# Shaping a minibinder against a bacterial PepSY domain protein

The target was a bacterial PepSY domain-containing protein. Its binding site, built mostly from loops and helices, combined aromatic and aliphatic side chains with polar and charged ones.

Target sequence: MPLRPALLATLLAIAVNGALADSALAISKEDALGIALENARVPRADARNIRIQANEEGGEPVWSVEFDTHYGDYDFSVSRGNGRILDADYEVDDEWVQRKPSRLVTSSTVREIVQGRVPGARASDIRVVREDERYEGHLFHHDIKYEFEVDARTGIITDWNADLRR

The starting binder, a helical protein of 89 residues: MSEEELERAKAKLRAAAEEAAEKNDPEEFMGKLAYLGVEAGFSLFIMNEAYSRLEAELGDRLPETPEEMLAAADRLIEIIDEVYREASR

Backbone model:
């Protein structure tokens, strides 16, 4: 019965092609991990206990990417449609930023550091305040609020938060 | 990290150190070397070890000129290479 096998194959091909076409534009789990690692400046070899799960942020499908290192804990939400980071929360343990000499980096340097984590951000939009041996601040860029802490002696980001405000 | 990735990261760190040394501010330069290494692609684990060794070598001495700052950066890059060789054995 050549018609029945051909008809069945045609229906499967249409359904499969439709599903594959929809998923062909999606960011894979491995793509999402790479995006998170690059943003956090974490080499893949340092990442441990990696978990990646489907989730949602503000109604948008994301990959929830969680991992740790010897020096920090990391949590990201990466859009499955385009790879944009819609949510992030990571921190670096203080013992990994204790350094000499005691000269502090400038707030201008801190703005450069933060700007490097937020493509298209203007340094003038980055608010920075020094609190002892730490800089703290925030910026709004498009629909995301970023909050950060930077070790003033080394310029290492010790706390990072990104939160979609749609 | 591949040998090619390592050489690229070392070159990136060296270039960043050249830009930083032009500001001619020894304390700021030394204070941000760890950050420059992380931006060049070295893990915080590696930079923490390498920078600690550099500090031990320098003691209380700070570079005073851009030339001396670059020498400190070149020494840091050598130490990074040593740390990587140790980690790969």
């Amino acid at each position: 019965m050549p018609l029945r096998p051909a008809l069945l194959a045609t229906l499967l091909a249409i359904a499969v092609n439709g599903a594959l076409a929809d998923s062909a534009l999606a960011i894979s789990k491995e793509d999402a991990l790479g995006i998170a690692l690059e943003n956090a400046r974490v080499p893949r070899a340092d990442a441990r206990n990696i978990r990646i799960q489907a989730n949602e942020e503000g109604g948008e499908p994301v990959w929830s990417v969680e991992f740790d290192t010897h020096y920090g804990d990391y949590d990201f939400s990466v859009s499955r449609g385009n790879g944009r980071i819609l949510d992030a929360d990571y921190e670096v343990d203080d013992e990994w930023v204790q350094r000499k000499p005691s000269r502090l980096v400038t707030s201008s340097t801190v703005r450069e550091i933060v700007q490097g984590r937020v493509p298209g951000a203007r340094a003038s939009d980055i608010r920075v305040v020094r609190e002892d041996e730490r800089y703290e601040g925030h910026l709004f860029h498009h629909d995301i609020k970023y909050e950060f802490e930077v070790d003033a002696r080394t310029g290492i980001i010790t706390d990072w938060n990104a939160d979609l405000r749609r | 990290m591949s040998e090619e990735e390592l050489e690229r990261a070392k070159a990136k760190l060296r270039a960043a150190a050249e830009e930083a040394a032009e500001k001619n501010d020894p304390e700021e330069f030394m204070g941000k070397l760890a950050y420059l290494g992380v931006e060049a692609g070295f893990s915080l684990f590696i930079m923490n070890e390498a920078y600690s060794r550099l500090e031990a070598e320098l003691g209380d001495r700070l570079p005073e000129t851009p030339e001396e700052m670059l020498a400190a950066a070149d020494r840091l890059i050598e130490i990074i290479d040593e740390v990587y060789r140790e980690a790969s054995r």

All structures and binding effects described here were computed, and experiments would be needed to confirm them. Each mutant was made from, and compared with, the best design so far, called the template.

## Helix 2 and the loop beyond it

The first mutant had aspartate in place of the binder's Glu39, which packed against the target's Arg41 and formed salt bridges with it and Arg117. Predicted affinity was maintained, and the template stayed unchanged. The shorter acid paired only with Arg41, suggesting that the reach to Arg117 was dispensable.

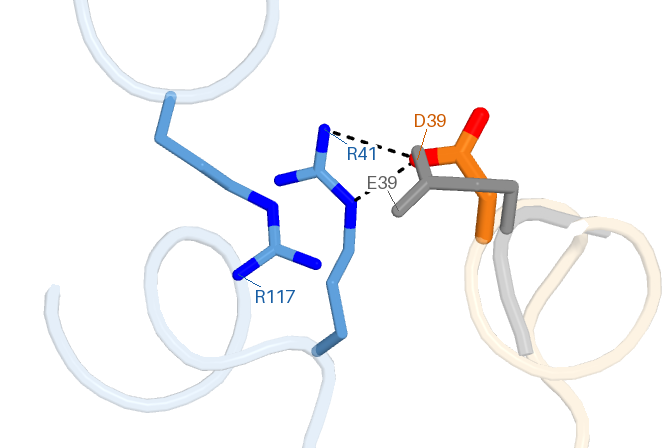
Aspartate in place of Glu39 near Arg41 and Arg117, with the old side chain gray, the new one orange and target residues blue. Only one of the repeated predictions is pictured each time, with dashes for its possible hydrogen bonds; a bond that most other predictions lack is treated as absent in the text.

Isoleucine was tried in place of Tyr35, whose ring lay on the target's Ile113 and Gly155. This mutant roughly matched the template in predicted binding and was not adopted. Ile35 kept both contacts and reached Ile156, so an aliphatic side chain could apparently cover this patch too.

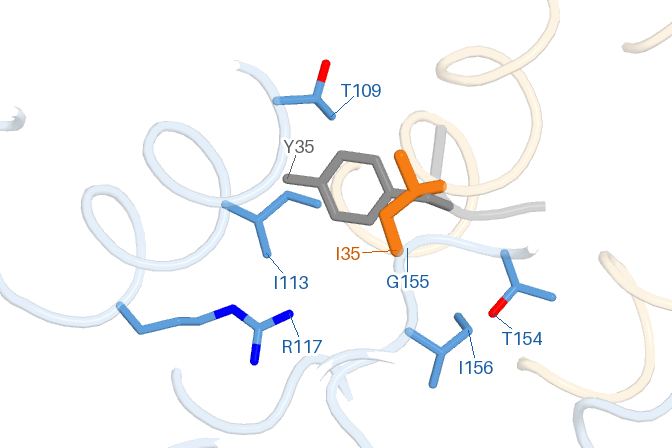
Isoleucine in place of Tyr35, with target residues including Ile113, Gly155 and Ile156.

Asparagine was put in place of Gly31, which only grazed the target's Val105, Arg153 and Thr154. Predicted affinity went down. No reliable pose emerged, so the new contacts were unknown, but a polar amide may have been hard to accommodate in so close a space.

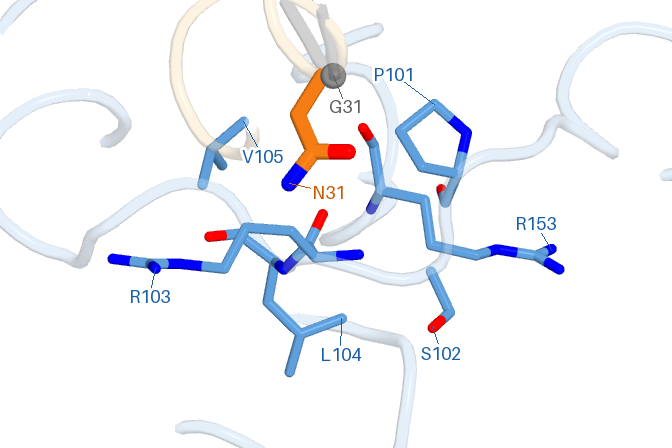
Asparagine in place of Gly31, laid onto the template's pose beside the target's Arg103, Leu104, Val105 and Arg153.

The next mutant carried leucine in place of Ala34, whose methyl group just brushed the target's Ile156. Predicted binding improved, and this mutant became the template. Leu34 packed against Thr154 and Ile156, probably burying nonpolar surface that alanine had been too short to cover.

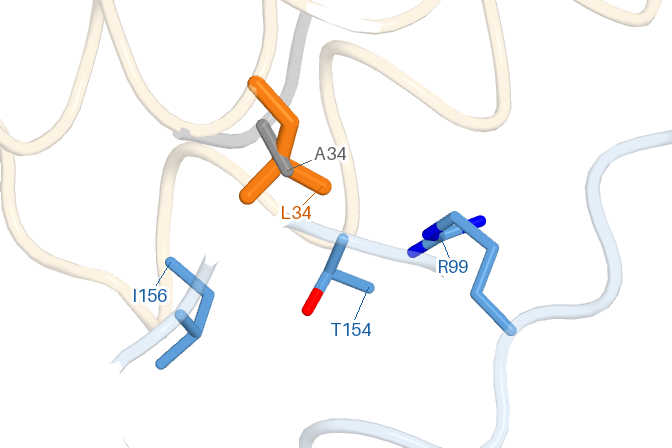
Leucine in place of Ala34, with the target's Arg99, Thr154 and Ile156.

In the loop after helix 2, alanine was placed at Ser43, which hydrogen-bonded to the target's Asp46. The modeled complex suggested much looser binding. Ala43 made only glancing contact with the target's Pro43 and Asp46. Small gains elsewhere evidently did not offset the loss of the hydroxyl, a natural partner for a carboxylate.

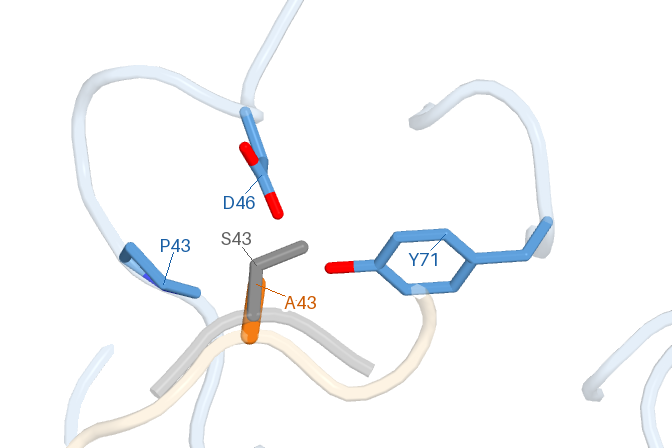
Alanine in place of Ser43, with the target's Pro43, Asp46 and Tyr71.

Aspartate was then introduced in place of both Glu27 and Glu39. Glu27 had packed and formed a salt bridge with the target's Arg103, while Glu39 had paired with Arg41 and Arg117. Predicted affinity rose greatly, and both substitutions entered the template.

Asp27 only skimmed Arg103 and Leu104, and Asp39 kept the bridge to Arg41. Nearby, the binder's Glu28 and Lys32 gained packing on the target's Val105 and Thr109, respectively, so helix 2 may have seated better. Asp39 had been neutral on an earlier template, but Asp27 was never tested alone, and neither could be given sole credit.

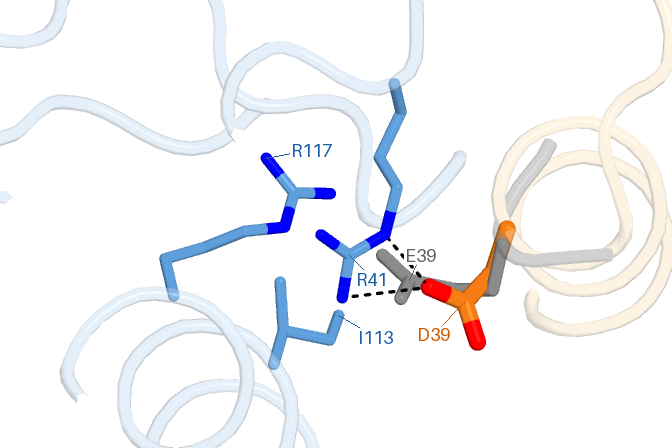
Aspartate in place of Glu39, with the target's Arg41, Ile113 and Arg117.

## Helix 3 and the surrounding contacts

Serine was tried in place of Glu55, which in this template formed a salt bridge with the target's Arg103. The mutant was predicted to underperform the template. Ser55 made no lasting contact, and the binder's Tyr51 lost its packing on the target's Arg99. Serine probably lacked both the reach and the charge to engage Arg103.

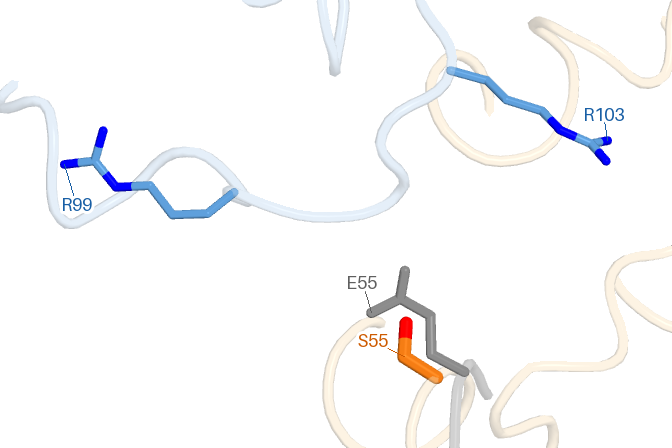
Serine in place of Glu55, with the target's Arg99 and Arg103.

Another mutant combined phenylalanine in place of Tyr35 with valine in place of Leu44. The tyrosine had rested on the target's Ile113 and Gly155, and the leucine on Tyr71 and Ile156. Computed affinity fell steeply.

Phe35 packed on Thr109 and Ile113, while the shorter Val44 retained only Ile156. The binder also lost the hydrogen bonds from Ser43 to Asp46 and from Glu28 to the backbone of Thr106. The pose may have shifted, although the effects of the two substitutions could not be separated.

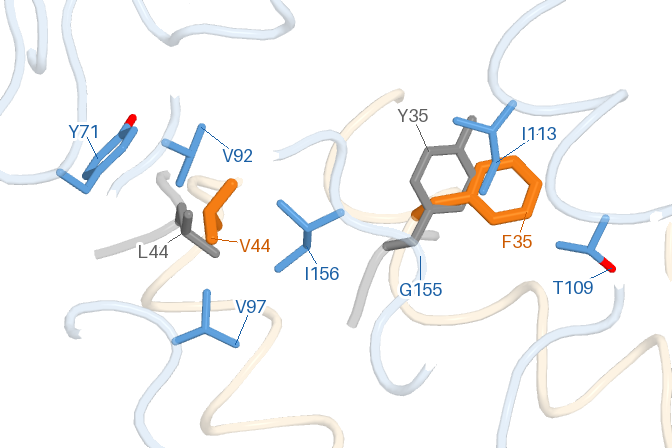
Phenylalanine in place of Tyr35 and valine in place of Leu44, with target residues including Tyr71, Thr109, Ile113 and Ile156.

Asparagine in place of Lys23, on helix 1, was paired with tryptophan in place of the binder's loop residue Gly41. The lysine had formed a salt bridge with the target's Glu112, and the glycine had lightly touched Pro43. Predicted binding was impaired. Asn23 had no stable partner, whereas Trp41 packed on the target's Glu38 and Arg41. The lost charge pair or strain from replacing a flexible glycine could each have been responsible.

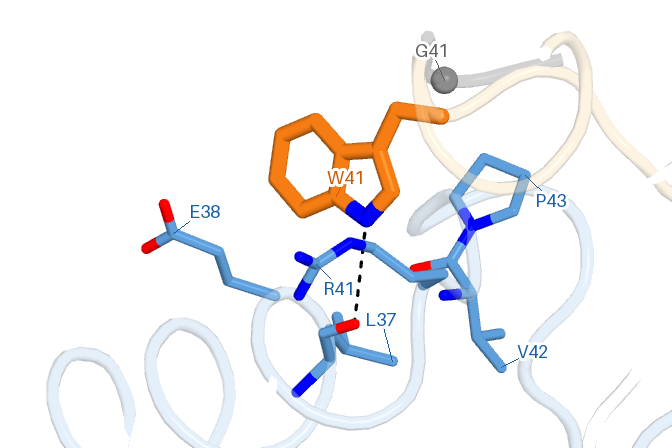
Tryptophan in place of Gly41, with target residues including Glu38, Arg41 and Pro43.

Phenylalanine was next put in place of both Tyr35, over the target's Ile113 and Gly155, and Leu44, against Tyr71 and Ile156. The model indicated a large loosening of binding. Both rings kept the old contacts, with Phe35 adding Thr109 and Phe44 adding Val92 and Trp96.

Yet the same Ser43 and Glu28 hydrogen bonds vanished as in the Val44 mutant, and the extra packing apparently did not compensate. The shared Phe35 was a possible cause, but it was never isolated, and the earlier tolerance of isoleucine argued against a simple need for the tyrosine hydroxyl.

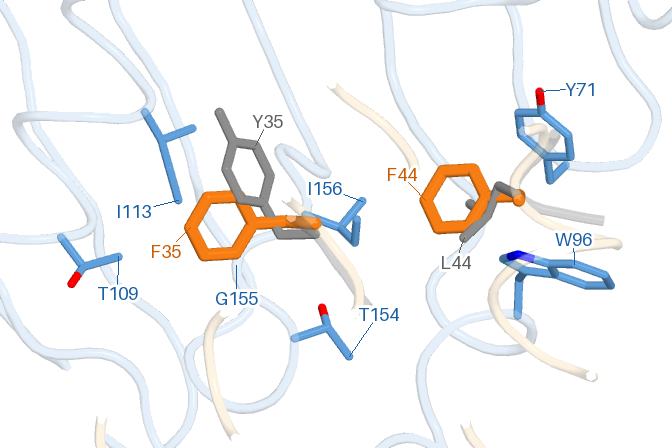
Phenylalanine in place of Tyr35 and Leu44, with target residues including Tyr71, Trp96, Ile113 and Ile156.

## Helix 2 opposite the target's Arg103 to Thr109

Alanine was introduced in place of Gly31, which had only faint contact with the target's Val105, Arg153 and Thr154. Predicted affinity improved, making this mutant the template. Ala31 packed on Arg103 and Leu104, and the binder's Asp27 now packed on Arg103 too. A methyl group probably filled a gap unsuited to the larger, polar asparagine, and alanine also favors a helix more than glycine does.

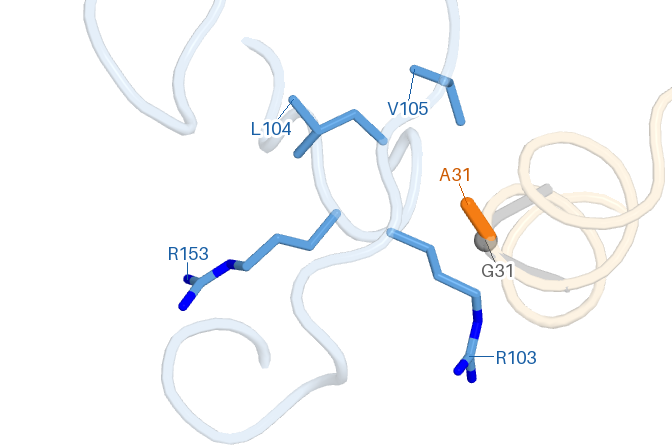
Alanine in place of Gly31, with the target's Arg103, Leu104, Val105 and Arg153.

Serine was tried in place of Glu28. The glutamate packed on the target's Val105 and Thr106, and hydrogen-bonded to the Thr106 backbone and the side chains of Thr106 and Thr109. This mutant was predicted to fall far short of the template. Ser28 held no steady contact, Ala31 lost its packing, and Glu55 lost its bridge to Arg103. Serine seemed too short to anchor this region.

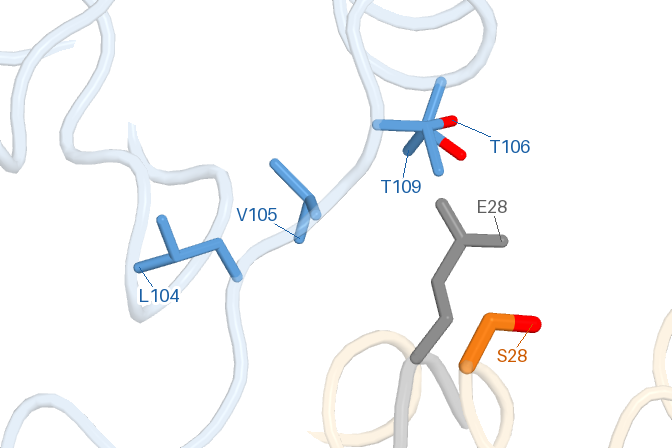
Serine in place of Glu28, with the target's Leu104, Val105, Thr106 and Thr109.

Threonine in place of Glu28 put a branched alcohol at the same position, facing the target's Thr106 and Thr109. Predicted affinity dropped sharply. Thr28 merely brushed Leu104 and Thr106, and the Ala31 packing again disappeared. The added methyl group apparently did little to restore the missing reach.

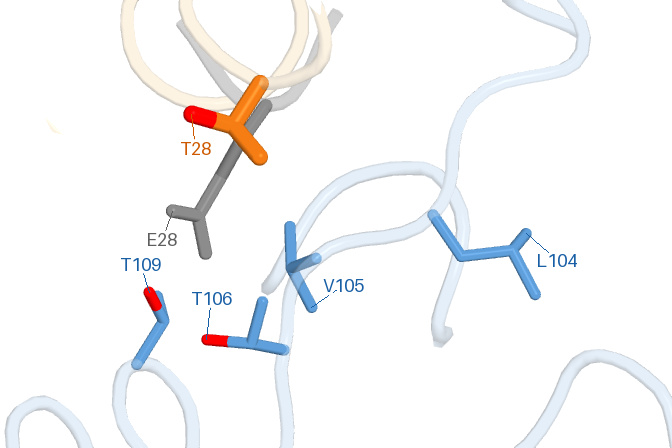
Threonine in place of Glu28, with the target's Leu104, Val105, Thr106 and Thr109.

A further mutant had serine in place of both Glu28, the partner of the target's threonines, and Phe45, which lay against the target's His70, Tyr71 and Trp96. Modeled binding was greatly impaired. Ser28 again lacked a partner, while Ser45 still touched Tyr71 and Trp96 but not His70. Because Ser28 alone had caused a large predicted loss, the result said little about Phe45.

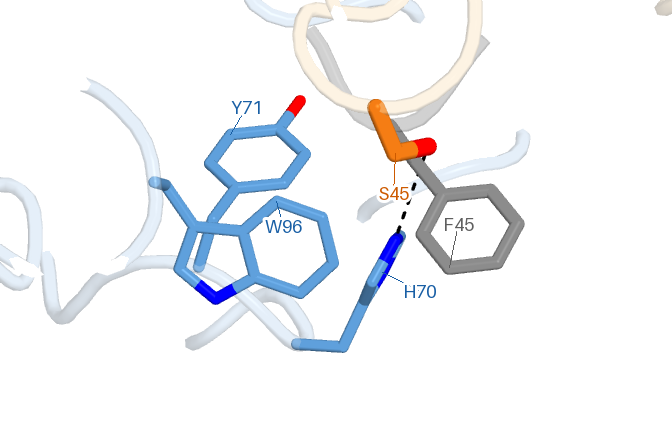
Serine in place of Phe45, with the target's His70, Tyr71 and Trp96.

Asparagine in place of Glu28 presented an amide where the carboxylate had bonded to the target's Thr106 and Thr109. The modeled complex pointed to far weaker binding. Asn28 only grazed Leu104, Val105 and Thr106, and Ala31 once more lost its packing. Every replacement here was both shorter and uncharged, so glutamate's length, its charge or both may have mattered.

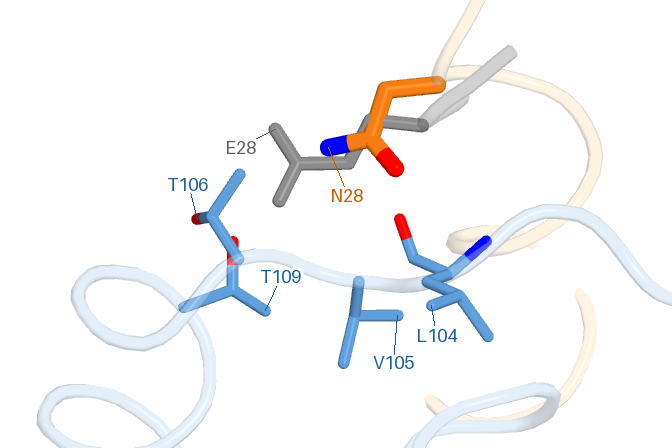
Asparagine in place of Glu28, with the target's Leu104, Val105, Thr106 and Thr109.

## Helix 4

Valine was put in place of Ile80, which had no persistent contact with the target. Predicted affinity was essentially maintained, and the template was kept. Val80 made no steady contact either, as suited a conservative change away from the interface.

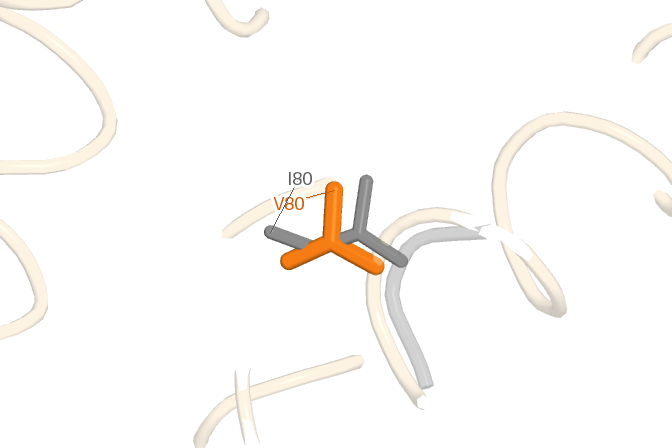
Valine in place of Ile80, with no target residue close enough to be drawn.

## The assembled interface

The best design was the Ala31 mutant, which also carried Asp27, Leu34 and Asp39. It was predicted to bind far better than the starting design, and its interface was modeled with confidence.

Final sequence: MSEEELERAKAKLRAAAEEAAEKNDPDEFMAKLLYLGVDAGFSLFIMNEAYSRLEAELGDRLPETPEEMLAAADRLIEIIDEVYREASR

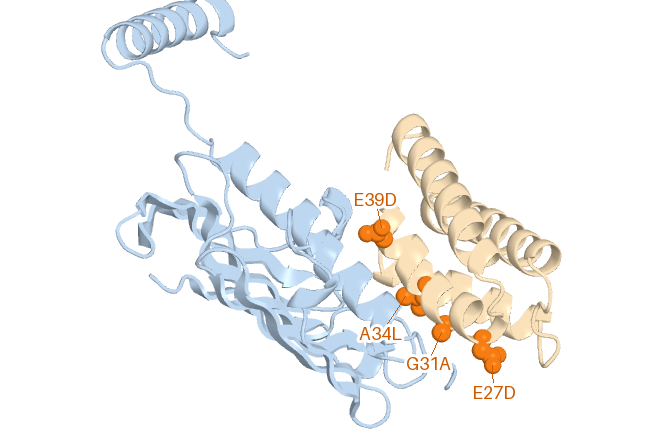
The final complex, with the target pale blue, the binder pale orange and the side chains that differ from the start as orange spheres.

The predictions favored a binder with polar anchors on either side of a nonpolar center. The clearest anchors were Glu28, bonded to the target's Thr106 and Thr109, and Ser43, bonded to Asp46. Between them, small Ala31 fitted against the target's Arg103 and Leu104, while Leu34 and Val38 covered Ile156. Position 35 accepted tyrosine or isoleucine over the target's Ile113 and Gly155. On helix 3, Leu44, Phe45 and Asn48 together met the target's aromatic patch of His70, Tyr71 and Trp96, although their individual contributions were not isolated.

Around this center, the predictions favored glutamate at binder position 55 to reach the target's Arg103, and aspartates at 27 and 39 taken together. Lys23 supplied a complementary charge for the target's Glu112. The changes they disfavored were short neutral residues at 28, asparagine at 31, alanine at 43, serine at 55, Asn23 combined with Trp41, and Phe35 combined with valine or phenylalanine at 44.